# Minibinder mutations against the circovirus replication-associated protein

Target, circovirus replication-associated protein: MREIAEEFSEIYVKHGRGLRELALLIGQKPRDFKTEVIVITGPPGCGKSRWAAEFEGSKYYKMKGDWWDGYCGEEVVIIDDFYGWIPFCELLRLTDRYPHKVPVKGAYVEFTSKTIIITSNTPPGNWYSEEKCCVQAMFRRINRWLIFEIDQFKDAPDCMKPYPINY

Starting minibinder: MSARMIFIKALAEQLSKVPKEDYEDAFEKVMELGLSDAEFTYIENYLWRNERYELLSKFYKAVRRYRRRKSQ

Backbone model:
Amino acid sequence: MREIAEEFSEIYVKHGRGLRELALLIGQKPRDFKTEVIVITGPPGCGKSRWAAEFEGSKYYKMKGDWWDGYCGEEVVIIDDFYGWIPFCELLRLTDRYPHKVPVKGAYVEFTSKTIIITSNTPPGNWYSEEKCCVQAMFRRINRWLIFEIDQFKDAPDCMKPYPINY
Amino acid sequence: MSARMIFIKALAEQLSKVPKEDYEDAFEKVMELGLSDAEFTYIENYLWRNERYELLSKFYKAVRRYRRRKSQ
């Protein structure tokens, strides 16, 4: 991408958005790997978003709504402050291994991110109604669940310390 | 490790071994213990770690039902 942009810098500046979108559509391979799903839960202000921001790789921050404006196959997708605002079936497709496309202003782009990081103030079982959704399918797709709590079994915490519990 | 934490870890281990026909009885007994939100989260994470996804789904449902009863 950069080498092409440098070679055609004048054209790129004038028509950069359209040319970038076309290059994405032509050059994309469908996903053929399981996207790693990292879920981070804990109280507000416990460092979840900071941990996500410090994760290595190019990042796309998914905003609430149906559109993936600006998505161009970034290595990491950050879904911050999640409480179930992505439709359940869409979340399952995003967190799987099969080809999936996302809408980017008038086009569909292959979803190829290697990692999705979801931060939430509540455990994953609270995001969707298990009476309406097969939430066990979602649990199965989570690769890492980091819990940012001071100490789950000590007396009430006087301060909030981020300490991930990895597996 | 505190005695409370030892108990919760043992409880999670026992719960993960419960056969399907005994889930509801086991869940009711767990709810009677007066667990904190942090303790529920520990158990839920334990079930997830051990790939007990169907049990985990049903456990969340039981916890939610219990909380509704307590709030009324």
């Amino acid at each position: 991408m950069r080498e092409i942009a440098e070679e055609f810098s004048e054209i790129y500046v004038k028509h950069g958005r359209g040319l970038r979108e076309l290059a994405l559509l032509i050059g994309q391979k469908p996903r053929d790997f399981k996207t790693e799903v990292i879920v981070i839960t804990g109280p507000p202000g416990c460092g979840k978003s900071r941990w996500a921001a410090e994760f290595e790789g190019s990042k796309y921050y998914k905003m609430k709504g149906d559109w993936w404006d600006g998505y161009c196959g970034e290595e990491v997708v950050i879904i911050d402050d999640f409480y179930g605002w992505i439709p359940f079936c869409e979340l399952l497709r995003l967190t799987d291994r099969y080809p999936h496309k996302v809408p980017v202003k008038g086009a569909y782009v292959e979803f190829t991110s290697k990692t999705i990081i979801i931060t939430s103030n509540t455990p994953p079982g609270n995001w969707y109604s298990e009476e309406k959704c097969c939430v066990q399918a979602m649990f199965r797709r989570i690769n890492r669940w980091l819990i940012f709590e001071i100490d789950q079994f000590k007396d009430a915490p006087d301060c909030m310390k981020p300490y991930p519990i990895n597996y | 490790m505190s005695a409370r934490m030892i108990f919760i870890k043992a409880l999670a281990e026992q719960l993960s071994k419960v056969p399907k026909e005994d889930y509801e009885d086991a869940f009711e007994k767990v709810m009677e213990l007066g667990l904190s939100d942090a303790e529920f989260t520990y158990i839920e994470n334990y079930l997830w770690r051990n790939e007990r996804y169907e049990l985990l789904s049903k456990f969340y449902k039981a916890v939610r039902r219990y909380r509704r009863r307590k709030s009324q």

All structures and outcomes here are computational predictions, assessed where the two proteins meet, and none was measured.

## 1. A38→R, R49→Q and Y60→V

In the starting binder, A38 had no lasting target contact, R49 lay against target Y167, and Y60 touched target P123, G125 and F139, hydrogen-bonding to the G125 backbone. With all three replaced, the candidate scored far above the start and became the reference, the best design so far. R38 formed a salt bridge with target E149, Q49 lost contact, and V60 retained only G125. The new charge pair plausibly helped, although no mutation was isolated.

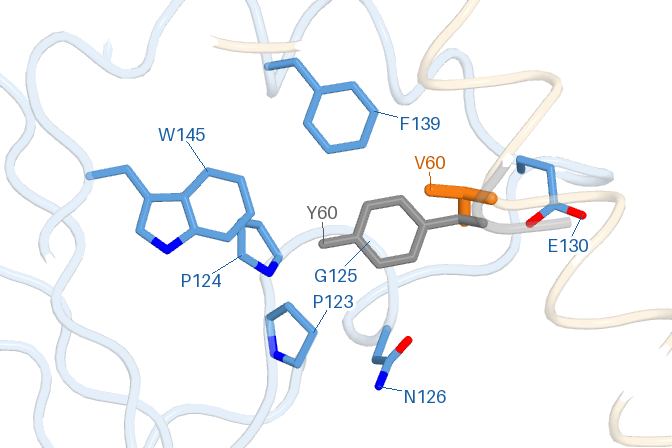
Y60→V near target P123, G125 and F139, with the old side chain gray, the new one orange and target residues blue. Here and below, any dashes link polar atoms that lie close in one sampled model; the discussion ignores those that don't recur across predictions.

## 2. E44→L, L56→P and R68→I

Binder L56 rested on target F139, while E44 grazed target P123 and W145, and R68 grazed E131. The candidate scored far below the reference. It could not be placed reliably on the target. Proline lacks a backbone amide hydrogen and may have disrupted helix 4, though the other mutations could have contributed.

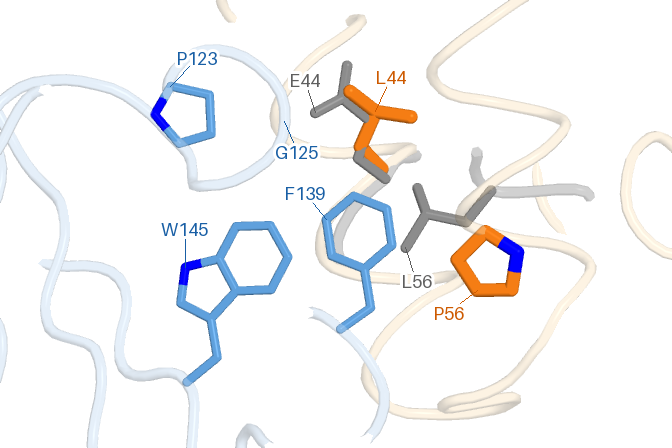
E44→L and L56→P, overlaid on the reference pose, near target P123, F139 and W145.

## 3. V60→Q

Binder V60, in helix 4, sat against target G125. Glutamine there scored below the reference. Q60 reached target P123 and hydrogen-bonded to the G125 backbone, but the binder moved. Its S57 gained hydrogen bonds to target G125 and E130, while its T41 left P123 and its N45 left W145 and I147. The added polar contacts apparently did not repay the packing lost along helix 3.

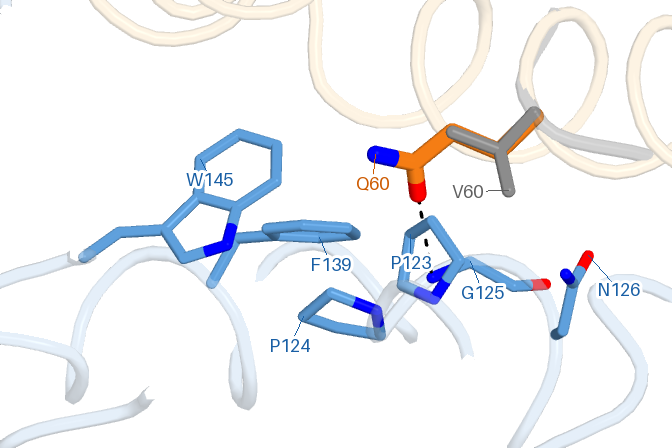
V60→Q near target P123, G125 and F139, with the earlier binder overlaid on the new pose.

## 4. E54→Y

Binder E54, in helix 4, only brushed target Q136. The tyrosine candidate fell below the reference. Y54 lay more fully against Q136, while binder T41 lost target P123. These small changes did not clearly explain the decline.

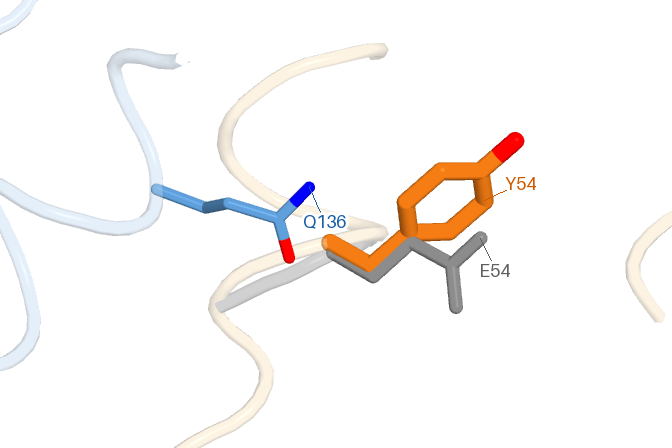
E54→Y beside target Q136.

## 5. V60→I, K61→E and R68→P

Along binder helix 4, V60 contacted target G125, K61 contacted E130, and R68 lightly touched E131. This combination scored far below the reference and yielded no dependable binding arrangement. E61 may have been repelled by the target's glutamates, and proline may have frayed the helix end, but these effects were not separated.

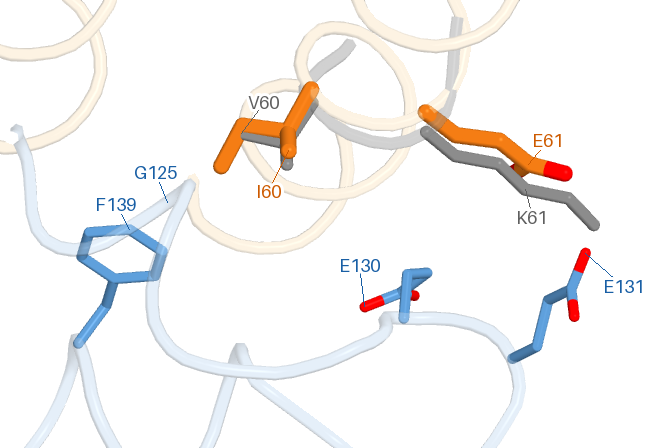
V60→I and K61→E near target G125, E130 and E131.

## 6. R64→K

Binder R64 hydrogen-bonded to the backbone of target G125 and Y128 and formed a salt bridge with E130. Lysine scored above the reference and was carried forward. K64 preserved those interactions and also nestled against E130, while binder K61 gained contact with target E131. The compact amine probably fitted this loop more closely than arginine's broad guanidinium group while supplying the same charge.

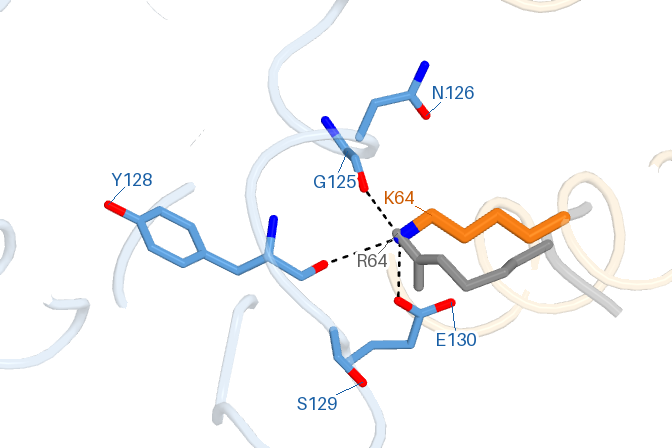
R64→K beside target G125, Y128 and E130.

## 7. R38→K, Y53→R and S57→G

Binder R38 paired with target E149, Y53 lay across Q136, F139 and R140, and S57 skimmed E130, V135, Q136 and F139. The candidate landed far below the reference. Its placement was uncertain. Possible causes included a positive charge replacing the ring beside target R140, glycine loosening helix 4, and lysine reaching E149 less well.

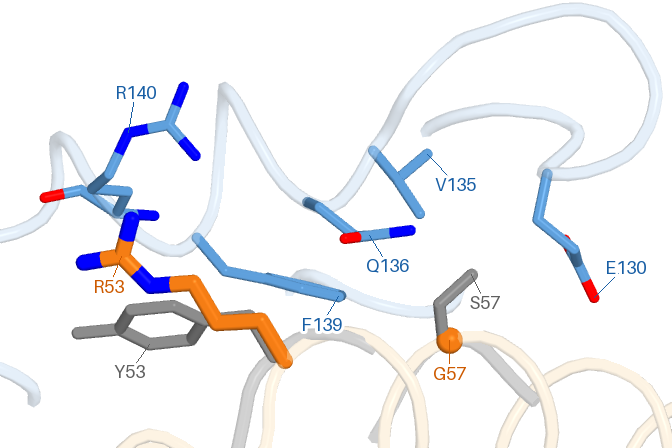
Y53→R and S57→G, overlaid on the reference pose, near target Q136, F139 and R140.

## 8. N45→E

Binder N45, in helix 3, rested against target W145 and I147. This single mutation put the candidate far below the reference. E45 touched the same residues, and binder R38 and T41 even gained contact with target E149 and W145, respectively. The contacts thus did not explain the drop, which may have reflected the cost of placing a carboxylate against nonpolar side chains.

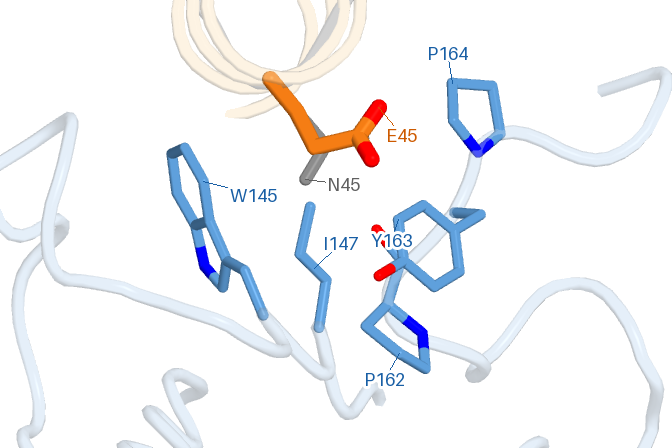
N45→E beside target W145 and I147.

## 9. K9→Y, Y42→M and Q49→M

Binder Y42 leaned on target Y163 and Y167, while K9 and Q49 made glancing contact with Y167 and I165, respectively. The candidate scored about level with the reference and was not kept. None of the new residues held a target contact, the binder shifted, and its E54 left target Q136. Contacts with the target's C-terminal tail therefore seemed dispensable.

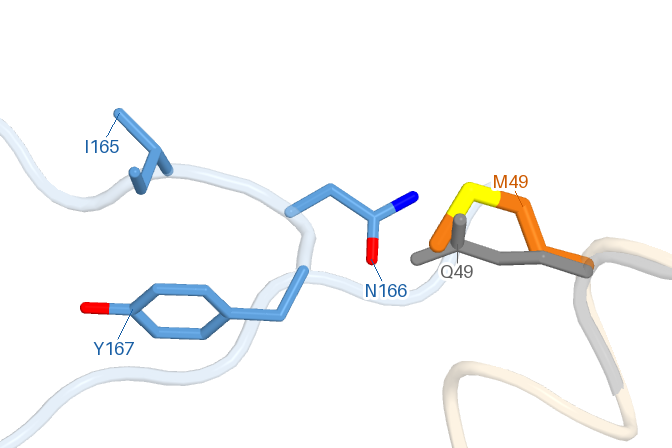
Q49→M near target I165, N166 and Y167.

## 10. W48→H

Binder W48, in helix 3, touched target F139 and the stretch from I142 to W145, and hydrogen-bonded to the F139 backbone. Histidine scored about the same, leaving the reference unchanged. H48 gave up target N143 and R144 but hydrogen-bonded to the backbone of both F139 and I142. Binder T41 and E44 gained target W145 and R38 drew against E149, while K61 lost E131. A smaller ring with extra hydrogen bonding apparently compensated for the lost surface.

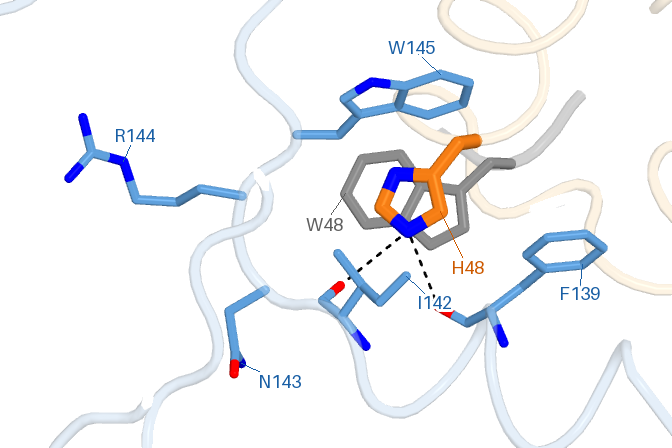
W48→H among target F139, I142, N143, R144 and W145.

## 11. K9→F, N45→R and W48→I

Binder K9 grazed target Y167, N45 met W145 and I147, and W48 occupied the site between F139 and W145. The result was far below the reference, with no reliable complex predicted. Isoleucine could not supply the side-chain hydrogen bond to target F139, and arginine brought bulk and charge to a nonpolar patch. Either might have been responsible.

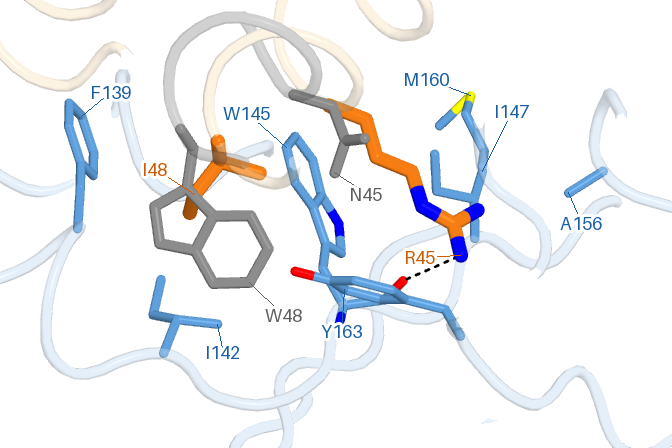
W48→I and N45→R near target F139, I142, W145 and I147.

## 12. R38→E

Binder R38, in helix 3, formed a salt bridge with target E149. Reversing its charge sent the candidate far below the reference. No credible docked arrangement emerged. Attraction to E149 had probably become repulsion, supporting a positive charge at this position.

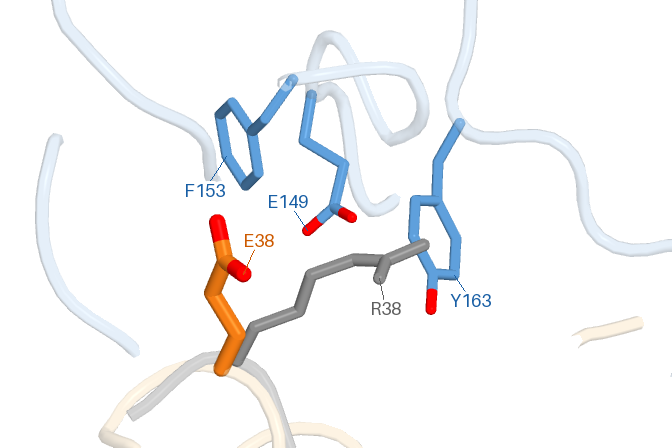
R38→E near target E149, F153 and Y163.

## 13. Y42→Q, Y53→N and L56→Y

Binder Y42 contacted target Y163 and Y167, Y53 covered Q136, F139 and R140, and L56 adjoined F139. The candidate scored far below the reference and lacked a well-defined position on the target. Since Y42 had been replaced in candidate 9 without evident cost, the likelier causes were lost aromatic surface at 53 or crowding at 56.

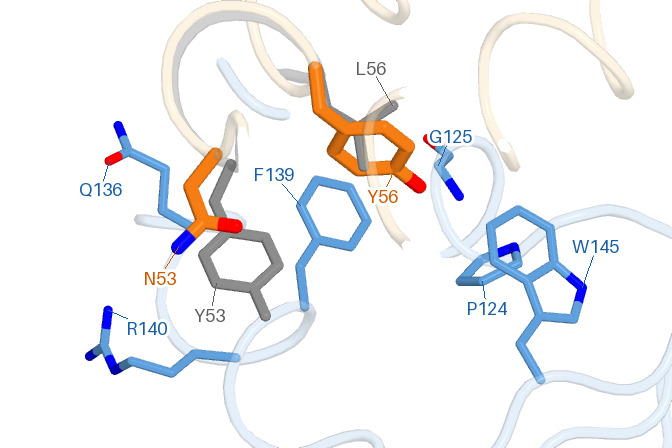
Y53→N and L56→Y, overlaid on the reference pose, near target Q136, F139 and R140.

## 14. K64→F

Binder K64 bonded to the backbone of target G125 and Y128 and paired with E130. With phenylalanine, the score dropped below the reference. F64 touched only target S129, and the binder repositioned. Its S57, V60 and R67 gained target Q136, F139 and N126, respectively, while its E54 lost Q136. These gains apparently could not replace lysine's charge and hydrogen bonds.

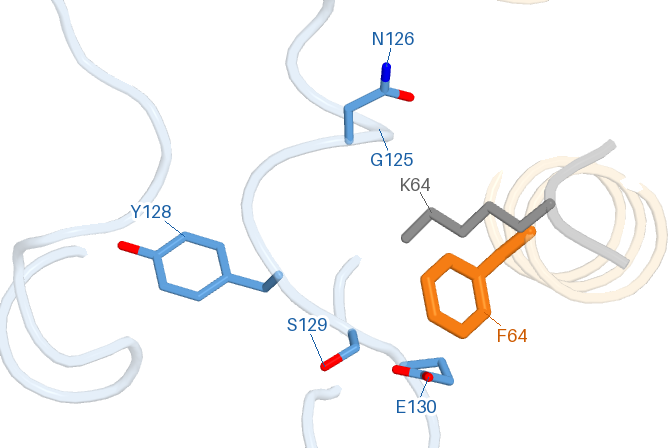
K64→F beside target G125, Y128, S129 and E130.

## 15. R38→Q, E44→R and W48→R

On binder helix 3, R38 paired with target E149, E44 brushed P123 and W145, and W48 lay against F139 and I142 through W145. Together the mutations scored far below the reference. The predicted placement was unreliable. Losing both the salt bridge and the aromatic ring was a plausible cause, though individual effects remained unresolved.

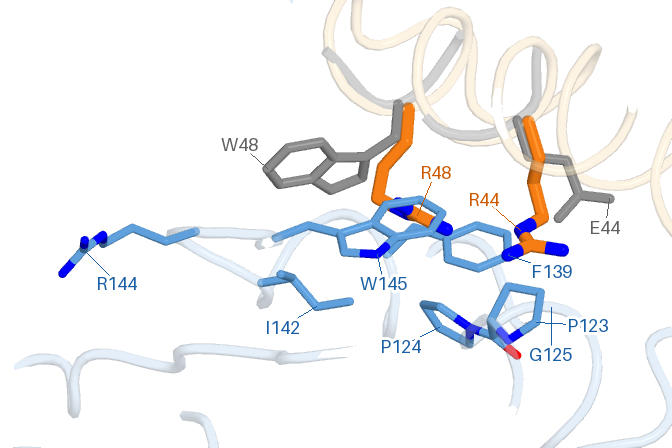
W48→R and E44→R, overlaid on the reference pose, near target P123, F139 and W145.

## 16. E54→L

In the current reference, binder E54 lay against target Q136. The leucine candidate came in far below it. L54 made only slight contact with Q136, and the binder changed position. Together with the tyrosine result, this suggested a preference for a polar or acidic residue here, although the contacts offered little explanation for so large a drop.

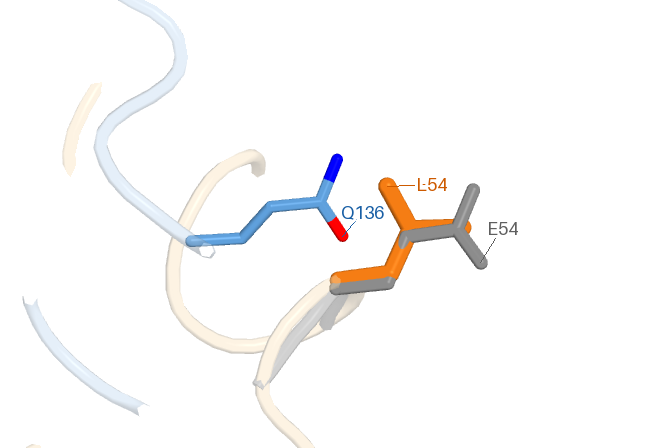
E54→L beside target Q136, with the earlier binder overlaid on the new pose.

## 17. K9→M, W48→F, S57→T and V60→L

Binder W48 hydrogen-bonded to target F139, V60 touched G125, K9 grazed Y167, and S57 skimmed E130, V135, Q136 and F139. The candidate scored far below the reference. F48 kept target F139, I142 and W145 but lost the hydrogen bond, T57 met E130 and V135, L60 added E130 and F139, and M9 made no lasting contact. The binder shifted, and its K61 left target E131. The missing hydrogen bond or added bulk at 57 and 60 may have been responsible.

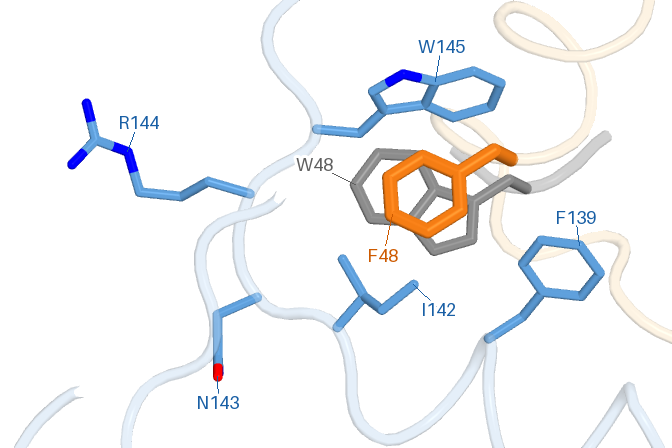
W48→F among target F139, I142 and W145.

## 18. K9→I, N45→D and K61→I

Binder K9 lightly touched target Y167, N45 contacted W145 and I147, and K61 lay along E130 and E131, forming a salt bridge with the latter. The score fell far below the reference, and no trustworthy placement was found. Aspartate may have suffered as glutamate did at 45, with the lost salt bridge possibly adding to the cost.

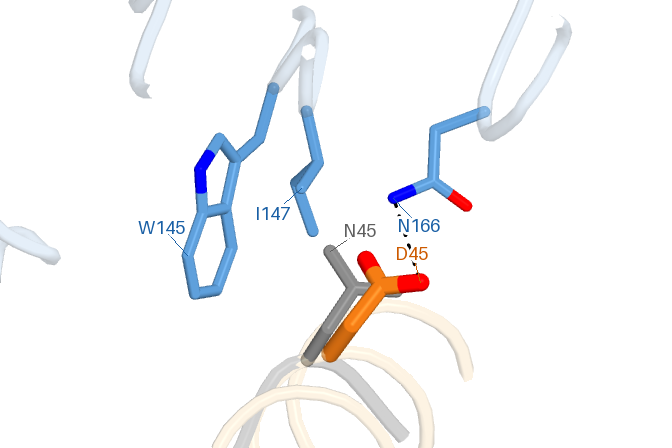
N45→D near target W145, I147 and N166.

## 19. M1→S, T41→V, W48→H and S57→A

Binder M1 touched target Y167, T41 touched P123, W48 filled the site between F139 and W145, and S57 skimmed E130, V135, Q136 and F139. This candidate scored above the reference and replaced it. V41 contacted target P123 and W145, H48 hydrogen-bonded to the F139 and I142 backbone, A57 settled against Q136, and S1 had no lasting contact. Binder E44 gained target W145 and N45 hydrogen-bonded to its backbone, while E54 lost Q136 and K61 lost E131.

Because W48→H alone had been neutral, the gain probably involved the other mutations, perhaps through nonpolar packing by V41 and helix stabilization by A57.

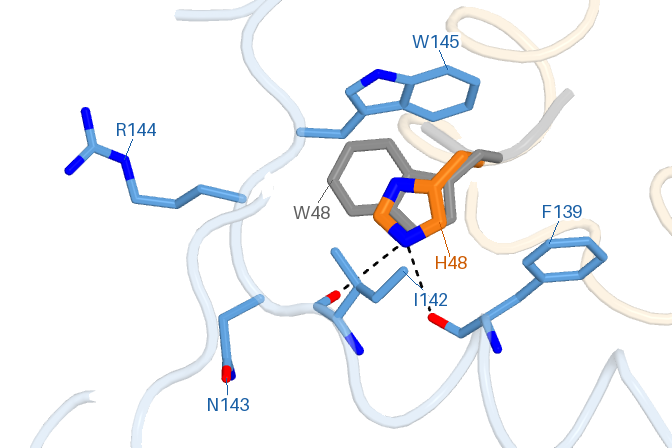
W48→H beside target F139, I142 and W145.

## Final design and target preferences

Candidate 19 was the best overall, scoring far above the start with a confidently predicted interface. It carried M1→S, A38→R, T41→V, W48→H, R49→Q, S57→A, Y60→V and R64→K.

Final sequence: SSARMIFIKALAEQLSKVPKEDYEDAFEKVMELGLSDREFVYIENYLHQNERYELLAKFVKAVKRYRRRKSQ

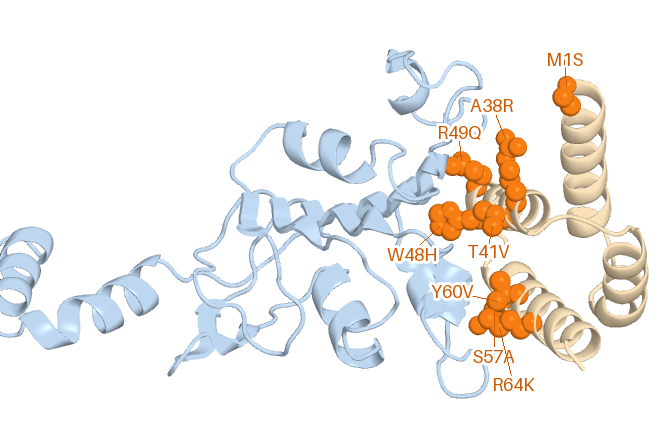
The final complex, with the target pale blue, the binder pale orange and side chains differing from the start as orange spheres.

The predictions favored a largely nonpolar centre flanked by positive charges. On binder helix 3, this meant arginine at 38 facing target E149, valine at 41 against P123 and W145, and neutral asparagine at 45 against W145 and I147. Position 48 suited a ring able to hydrogen-bond to the target's F139 backbone, either histidine or tryptophan.

On helix 4, the best design kept Y53 and L56 around target F139, small side chains at 57 and 60, and lysines at 61 and 64 facing target E130. Lysine at 64, which also bonded to the G125 and Y128 backbone, was favored over arginine and phenylalanine. Support for the choices at 41, 53, 56, 57 and 61 came only from contacts and combined mutations.

The predictions argued against glutamate at 38 or 45, leucine or tyrosine at 54, glutamine at 60 and, less certainly, proline or glycine in helix 4. They favored matching the target's charges and backbone groups while preserving the packing around its F139 and W145, over simply adding contacts.